# Tuning a minibinder against an archaeal NYN domain

The starting design is a 63-residue minibinder that lays an N-terminal loop and two helices against its target, an NYN domain-containing protein from a Thermoproteota archaeon.

Target: MGEEIAFFDVDVILCNHWLSSSRNDGVIESKKAKRRGYRTVIFSPLNERFYRSKIEQKLRAVGAEWDELVMRSSEDYGGNLELMGAKLKKEVDRGKVIEIHVSTNTKLRELVKIAPDAQFFLYADCALLRDKWGELTIKRGREW

Starting design: MEDLDFTEEELREAIAFYEKALKKFIKALKKAEKNGDEEEAKKILSKIRNVAEPLAMYYKLLQ

The binder's loop rests on target Y51, K54 and K58. Its first helix covers target F50 and forms salt bridges with R49 and K54, and both helices meet target Y77. All structures and binding outcomes here are computed, with no experiment behind them.

Each mutant is built on, and compared with, the baseline: the best design so far.

## 1. L4F

Problem: Binder L4, in the loop, lies against target Y51, K54 and K58. What does phenylalanine do here?

Solution: Predicted affinity rises, and L4F enters the baseline. F4 keeps those contacts and adds target L46 and I55, so the larger ring probably fills this hydrophobic patch more fully.

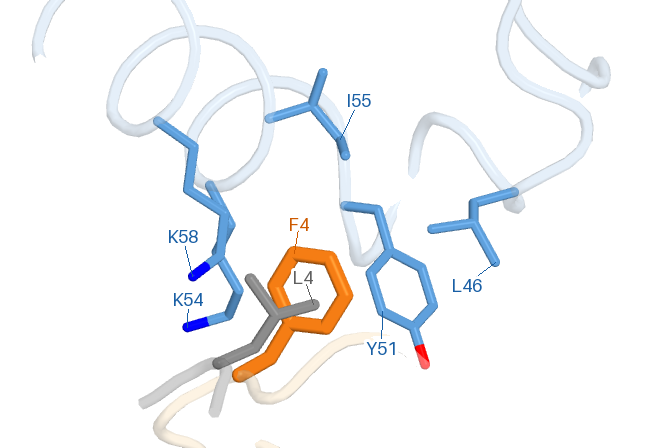
L4F, with the old side chain gray, the new one orange, and target L46, Y51, K54, I55 and K58 blue. In every panel, a dashed line is a polar contact in that particular model; only those that persist from model to model count as bonds in the text.

## 2. E2N, L11A, F25Q

Problem: Loop residue E2 touches target L14, near the like-charged D11. In helix 1, L11 has no lasting target contact and F25 meets target Y77. How do asparagine, alanine and glutamine fare?

Solution: Computed binding goes down. N2 touches target K58, and Q25 still reaches Y77. Losing hydrophobic side chains may loosen the binder's fold, but no mutation is isolated.

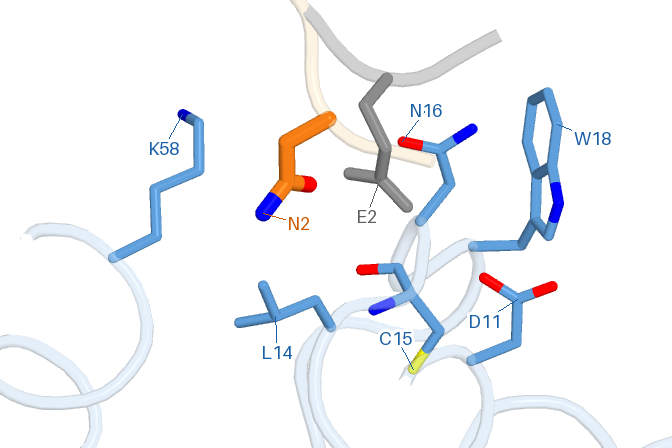
E2N with target D11, L14, N16 and K58.

## 3. E2R, E10K, A14R

Problem: Binder E2 sits near target D11, while on helix 1, E10 pairs with target K54 and A14 touches target F50. What if all three turn positive?

Solution: Predicted affinity falls steeply, and no reliable pose emerges. Plausibly K10 repels target K54, and arginine crowds the space alanine occupied.

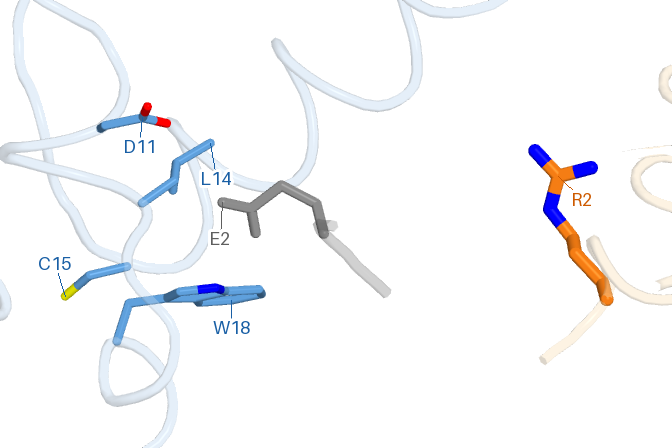
E2R overlaid on the baseline pose, with target D11, L14, C15 and W18.

## 4. K20R

Problem: K20, on helix 1, makes no persistent target contact. Does arginine matter?

Solution: Computed binding holds level, so the baseline stays. R20 lies near target R49, a like charge that offers no pairing.

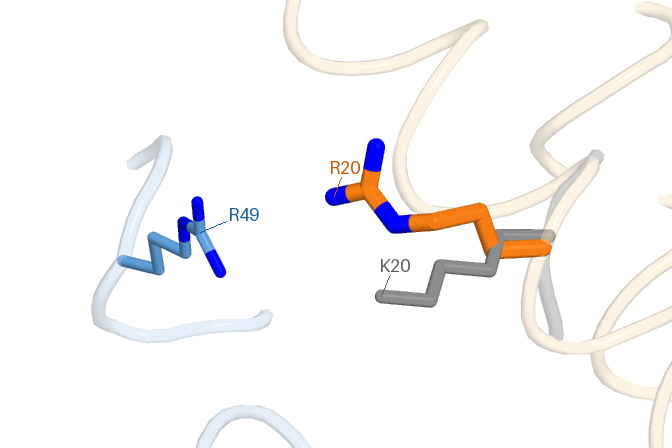
K20R beside target R49.

## 5. E2N, D5P, F25Q

Problem: Binder E2 touches target L14, D5 makes a backbone hydrogen bond to target K54, and F25 meets target Y77. What follows from asparagine, proline and glutamine?

Solution: The mutant is predicted to impair binding severely and cannot be placed with confidence. Mutant 2 shares E2N and F25Q yet docks, which casts suspicion on proline constraining the loop.

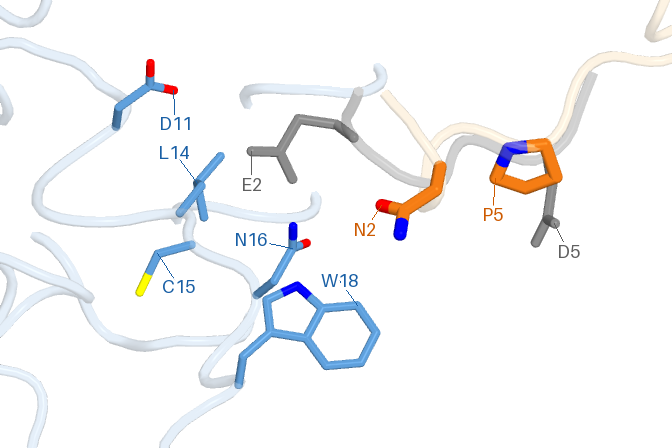
E2N and D5P with target D11, L14 and N16.

## 6. E2L, E13R, Y18F

Problem: Binder E2 touches target L14. On helix 1, E13 pairs with target R49 and Y18 hydrogen-bonds to target N47, both also contacting F50. How do leucine, arginine and phenylalanine compare?

Solution: Computed binding goes far down. L2 still meets target L14, R13 only grazes target F50, and F18 rests on target N47, F50 and Y77. The lost salt bridge and hydrogen bond are likely causes.

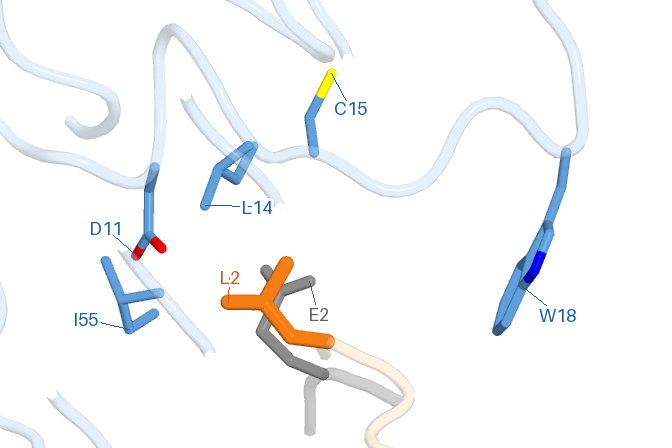
E2L with target D11, L14, W18 and I55.

## 7. D5G

Problem: Loop residue D5 makes a backbone hydrogen bond to target K54. What does flexible glycine change?

Solution: Predicted affinity hardly moves, and D5 stays. G5 only brushes target K54, suggesting that this bond is dispensable.

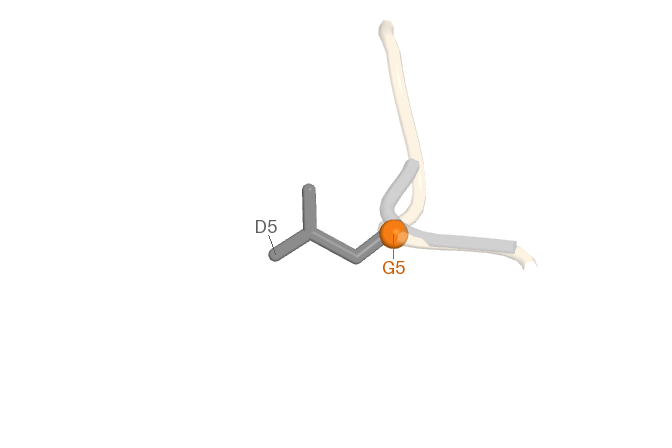
D5G, with no target residue near enough to draw.

## 8. F17H, Y58F, K60R

Problem: F17, on helix 1, lies against target R49, F50 and S74. On helix 2, Y58 hydrogen-bonds to target Y51 and K60 has no steady partner. What do histidine, phenylalanine and arginine bring?

Solution: Predicted affinity rises sharply, and all three join the baseline. H17 keeps touching target F50 and S74 while hydrogen-bonding to R49, Y77 and the S74 backbone. F58 packs against target Y51, and R60 stays off the interface. Histidine's polar ring probably suits this partly polar site, though its share of the gain is not isolated.

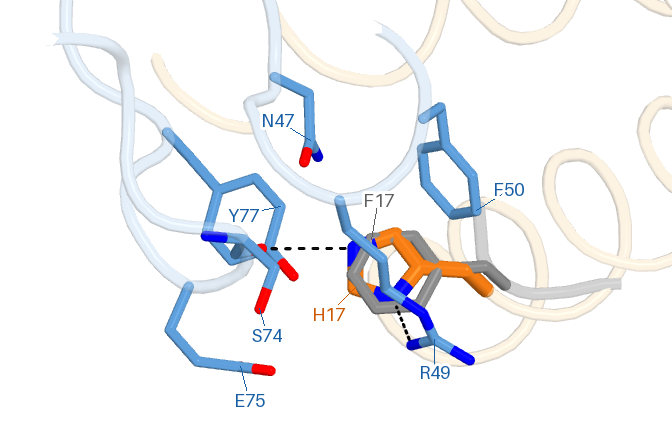
F17H with target R49, F50, S74 and Y77.

## 9. D5G

Problem: Binder D5 retains its backbone bond to target K54. How does glycine behave in this baseline?

Solution: Computed binding is again essentially unchanged, and D5 remains. G5 skims target K54, while binder F6 gains contact with target F50, perhaps compensating.

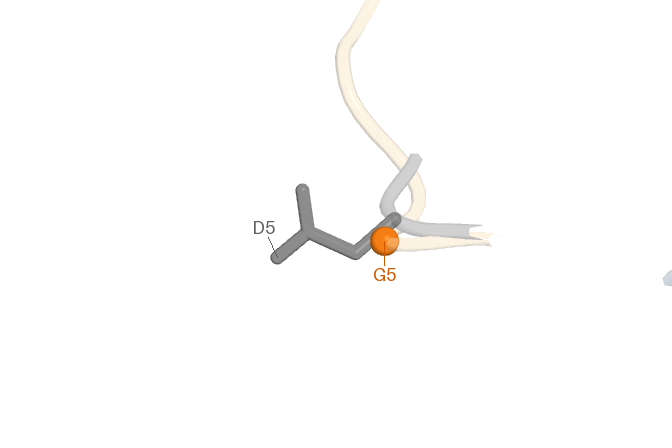
D5G, with no target residue in drawing range.

## 10. D5G, I44A, V51I

Problem: Binder D5 bonds to target K54. On helix 2, I44 lacks a steady target contact and V51 touches target Y77. What about glycine, alanine and isoleucine?

Solution: Predicted affinity stays about level, so none is kept. The loop contacts shift as with D5G alone, and I51 still meets target Y77, apparently doing valine's job.

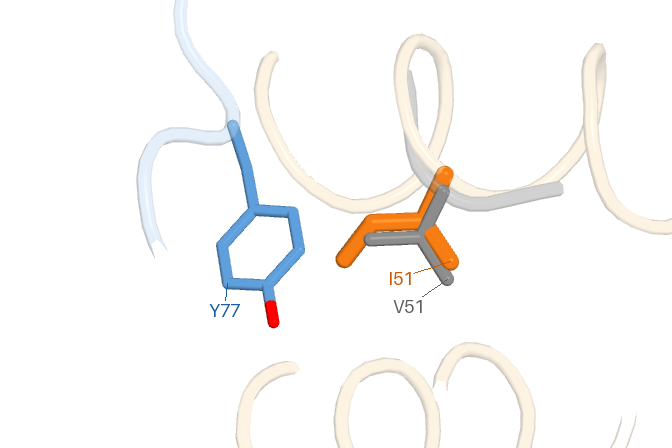
V51I beside target Y77.

## 11. K24R

Problem: K24, on helix 1, grazes target Y77. Does arginine make a difference?

Solution: Computed binding is much the same, and K24 stays. R24 only brushes target E75 and Y77, forming no salt bridge.

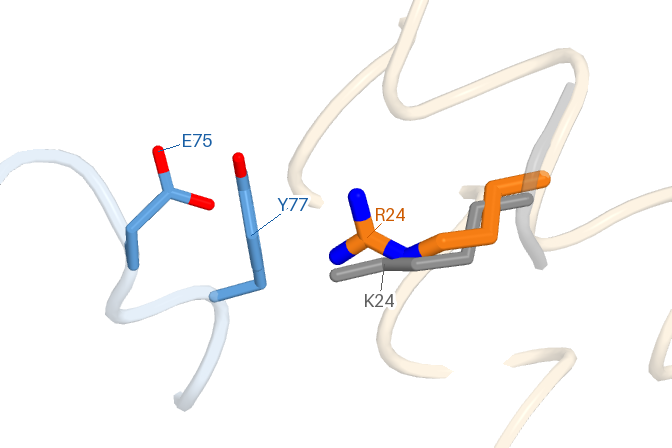
K24R with target E75 and Y77.

## 12. F4T

Problem: Binder F4 nestles among target L46, Y51, K54, I55 and K58. What happens with threonine?

Solution: This mutation is predicted to impair binding. T4 holds no lasting target contact. With phenylalanine ahead of both leucine and threonine, the patch seems to reward hydrophobic bulk.

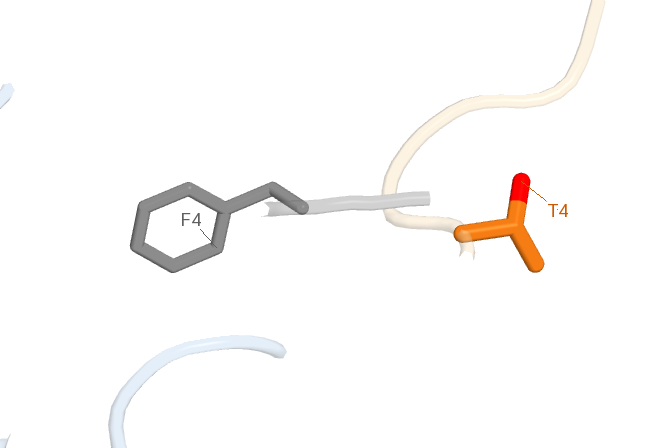
F4T, with the old binder overlaid on the new pose and no target residue near enough to draw.

## 13. E2D, F25Q, V51I

Problem: Binder E2 now grazes target N16, while F25 and V51 both touch target Y77. How do aspartate, glutamine and isoleucine perform?

Solution: Predicted affinity is about unchanged, and the baseline stands. D2 and I51 keep the old contacts, while Q25 lets go of target Y77. The F25 contact thus appears expendable in this combination.

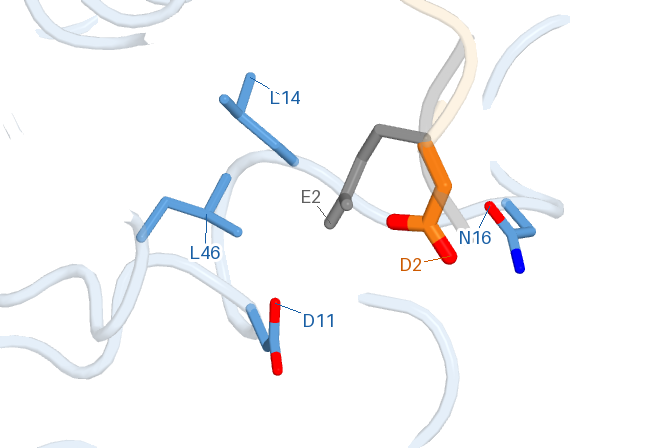
E2D with target D11, L14, N16 and L46.

## 14. E10W, A14E, F25A

Problem: Along helix 1, E10 pairs with target K54, A14 touches target F50 and F25 meets target Y77. What do tryptophan, glutamate and alanine do?

Solution: Computed binding goes down drastically, leaving no trustworthy pose. As in mutant 3, removing the acid at binder position 10 and placing a charge against target F50 may be responsible.

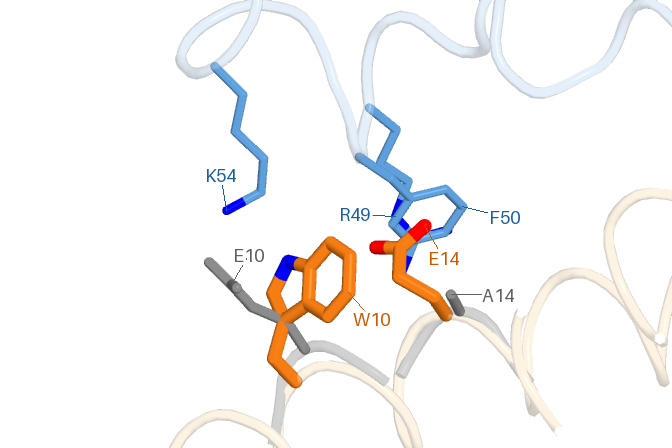
E10W and A14E overlaid on the baseline pose, with target R49, F50 and K54.

## 15. E8K

Problem: E8, early in helix 1, has no regular target partner. Does reversing its charge matter?

Solution: Predicted affinity holds steady, and E8 stays. K8 also makes no stable contact, which probably explains the indifference.

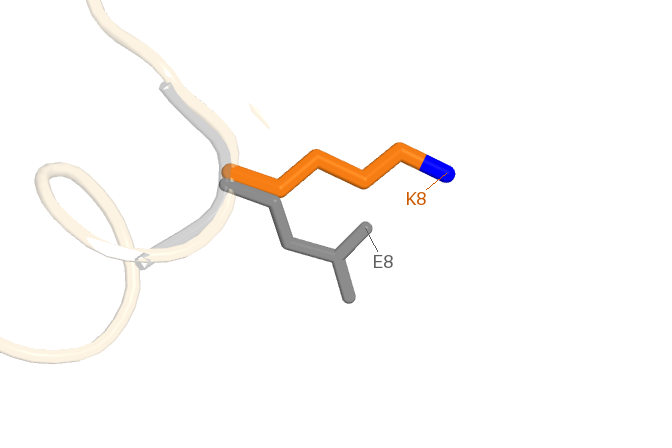
E8K, with no target residue close enough to show.

## 16. F4L, A52L, F58Y

Problem: Binder F4 fills the patch around target I55, F58 touches target Y51, and A52 on helix 2 has no steady target contact. What if positions 4 and 58 revert while 52 becomes leucine?

Solution: Predicted affinity falls a long way. L4 loses target L46 and I55, Y58 trades packing for a hydrogen bond to target Y51, and L52 gains no contact. Mutant 1 suggests that F4L explains part of the loss.

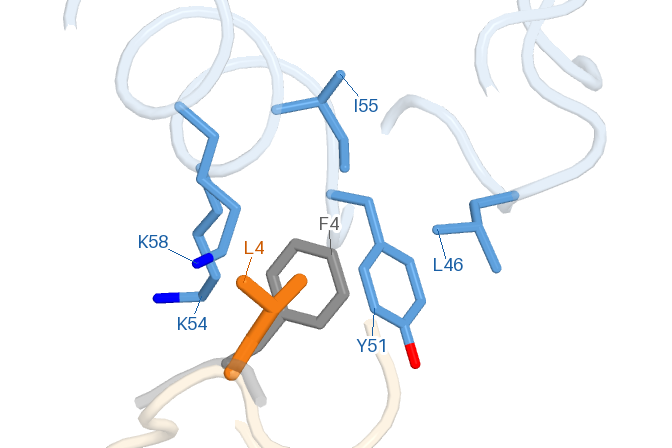
F4L with target L46, Y51, K54, I55 and K58.

## 17. A14F, K47W, N50H

Problem: Binder A14 touches target F50. On helix 2, K47 leans on target Y77 and N50 hydrogen-bonds to that residue's backbone. How do aromatic rings fare at all three?

Solution: They are predicted to impair binding greatly. Each keeps its predecessor's contact, and H50 adds target G78 and G79. However, binder E13 stops packing against target F50, as does binder F58 against target Y51. The added bulk may shift the helices.

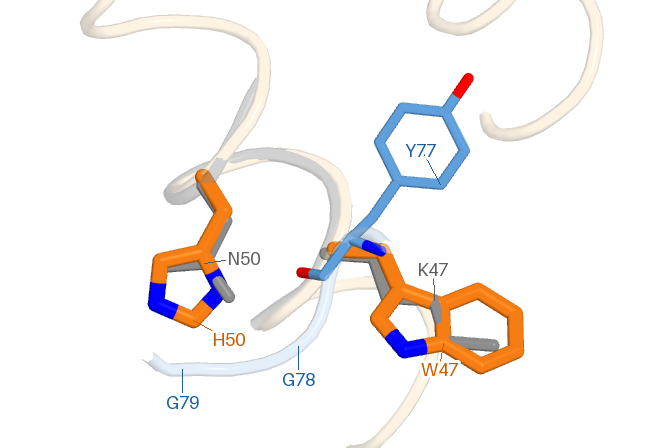
N50H and K47W with target Y77, G78 and G79.

## 18. E13L, K47A, V51R

Problem: Binder E13 pairs with target R49 and touches F50, while binder K47 and V51 rest on target Y77. What comes of leucine, alanine and arginine?

Solution: Computed binding goes down sharply, with no dependable pose. Losing the salt bridge and disturbing the packing around target Y77 could both contribute.

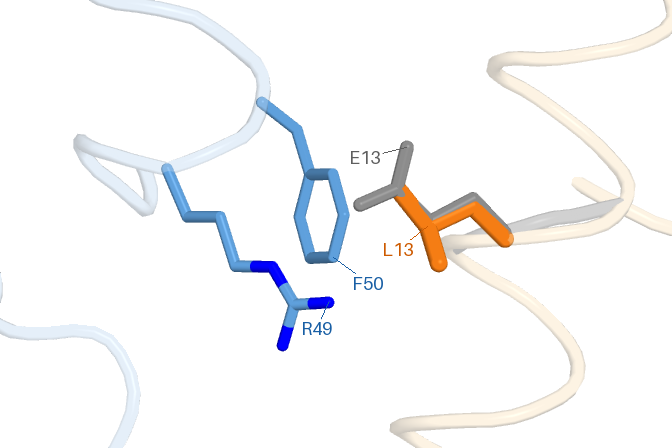
E13L overlaid on the baseline pose, with target R49 and F50.

## What this target wants

The best design is mutant 8, which carries L4F, F17H, Y58F and K60R and has far higher predicted affinity than the start.

Final design: MEDFDFTEEELREAIAHYEKALKKFIKALKKAEKNGDEEEAKKILSKIRNVAEPLAMFYRLLQ

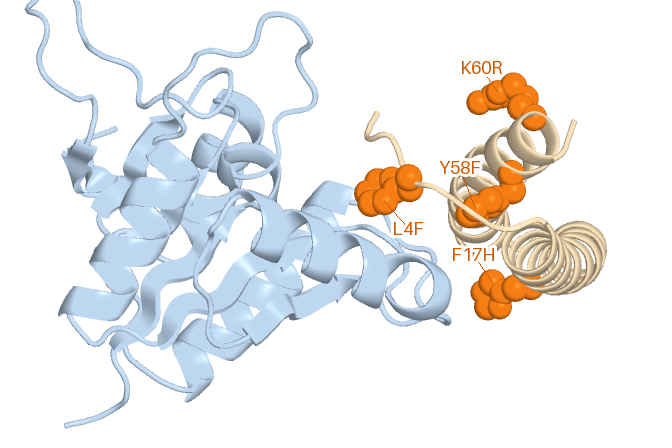
The final complex, with the target pale blue, the binder pale orange and the mutated side chains as orange spheres.

The predictions most clearly favor a large hydrophobic ring at binder position 4, reaching target L46, Y51 and I55. They also favor histidine at 17, bonding to target R49, S74 and Y77, together with phenylalanine at 58 against target Y51, although these arrive as a set with K60R.

Combined mutations suggest keeping binder acids at 10 and 13 for target K54 and R49, a small residue at 14 against target F50, and tyrosine at 18 for target N47. They likewise support binder K47, N50 and a branched hydrophobic residue at 51 around target Y77.

Binder positions 8, 20 and 24 tolerate the changes tried, and 5 accepts glycine. The predictions disfavor shrinking position 4 and, less certainly, proline at 5, positive charge at 10, 13 or 51, and bulky rings at 14 and 47.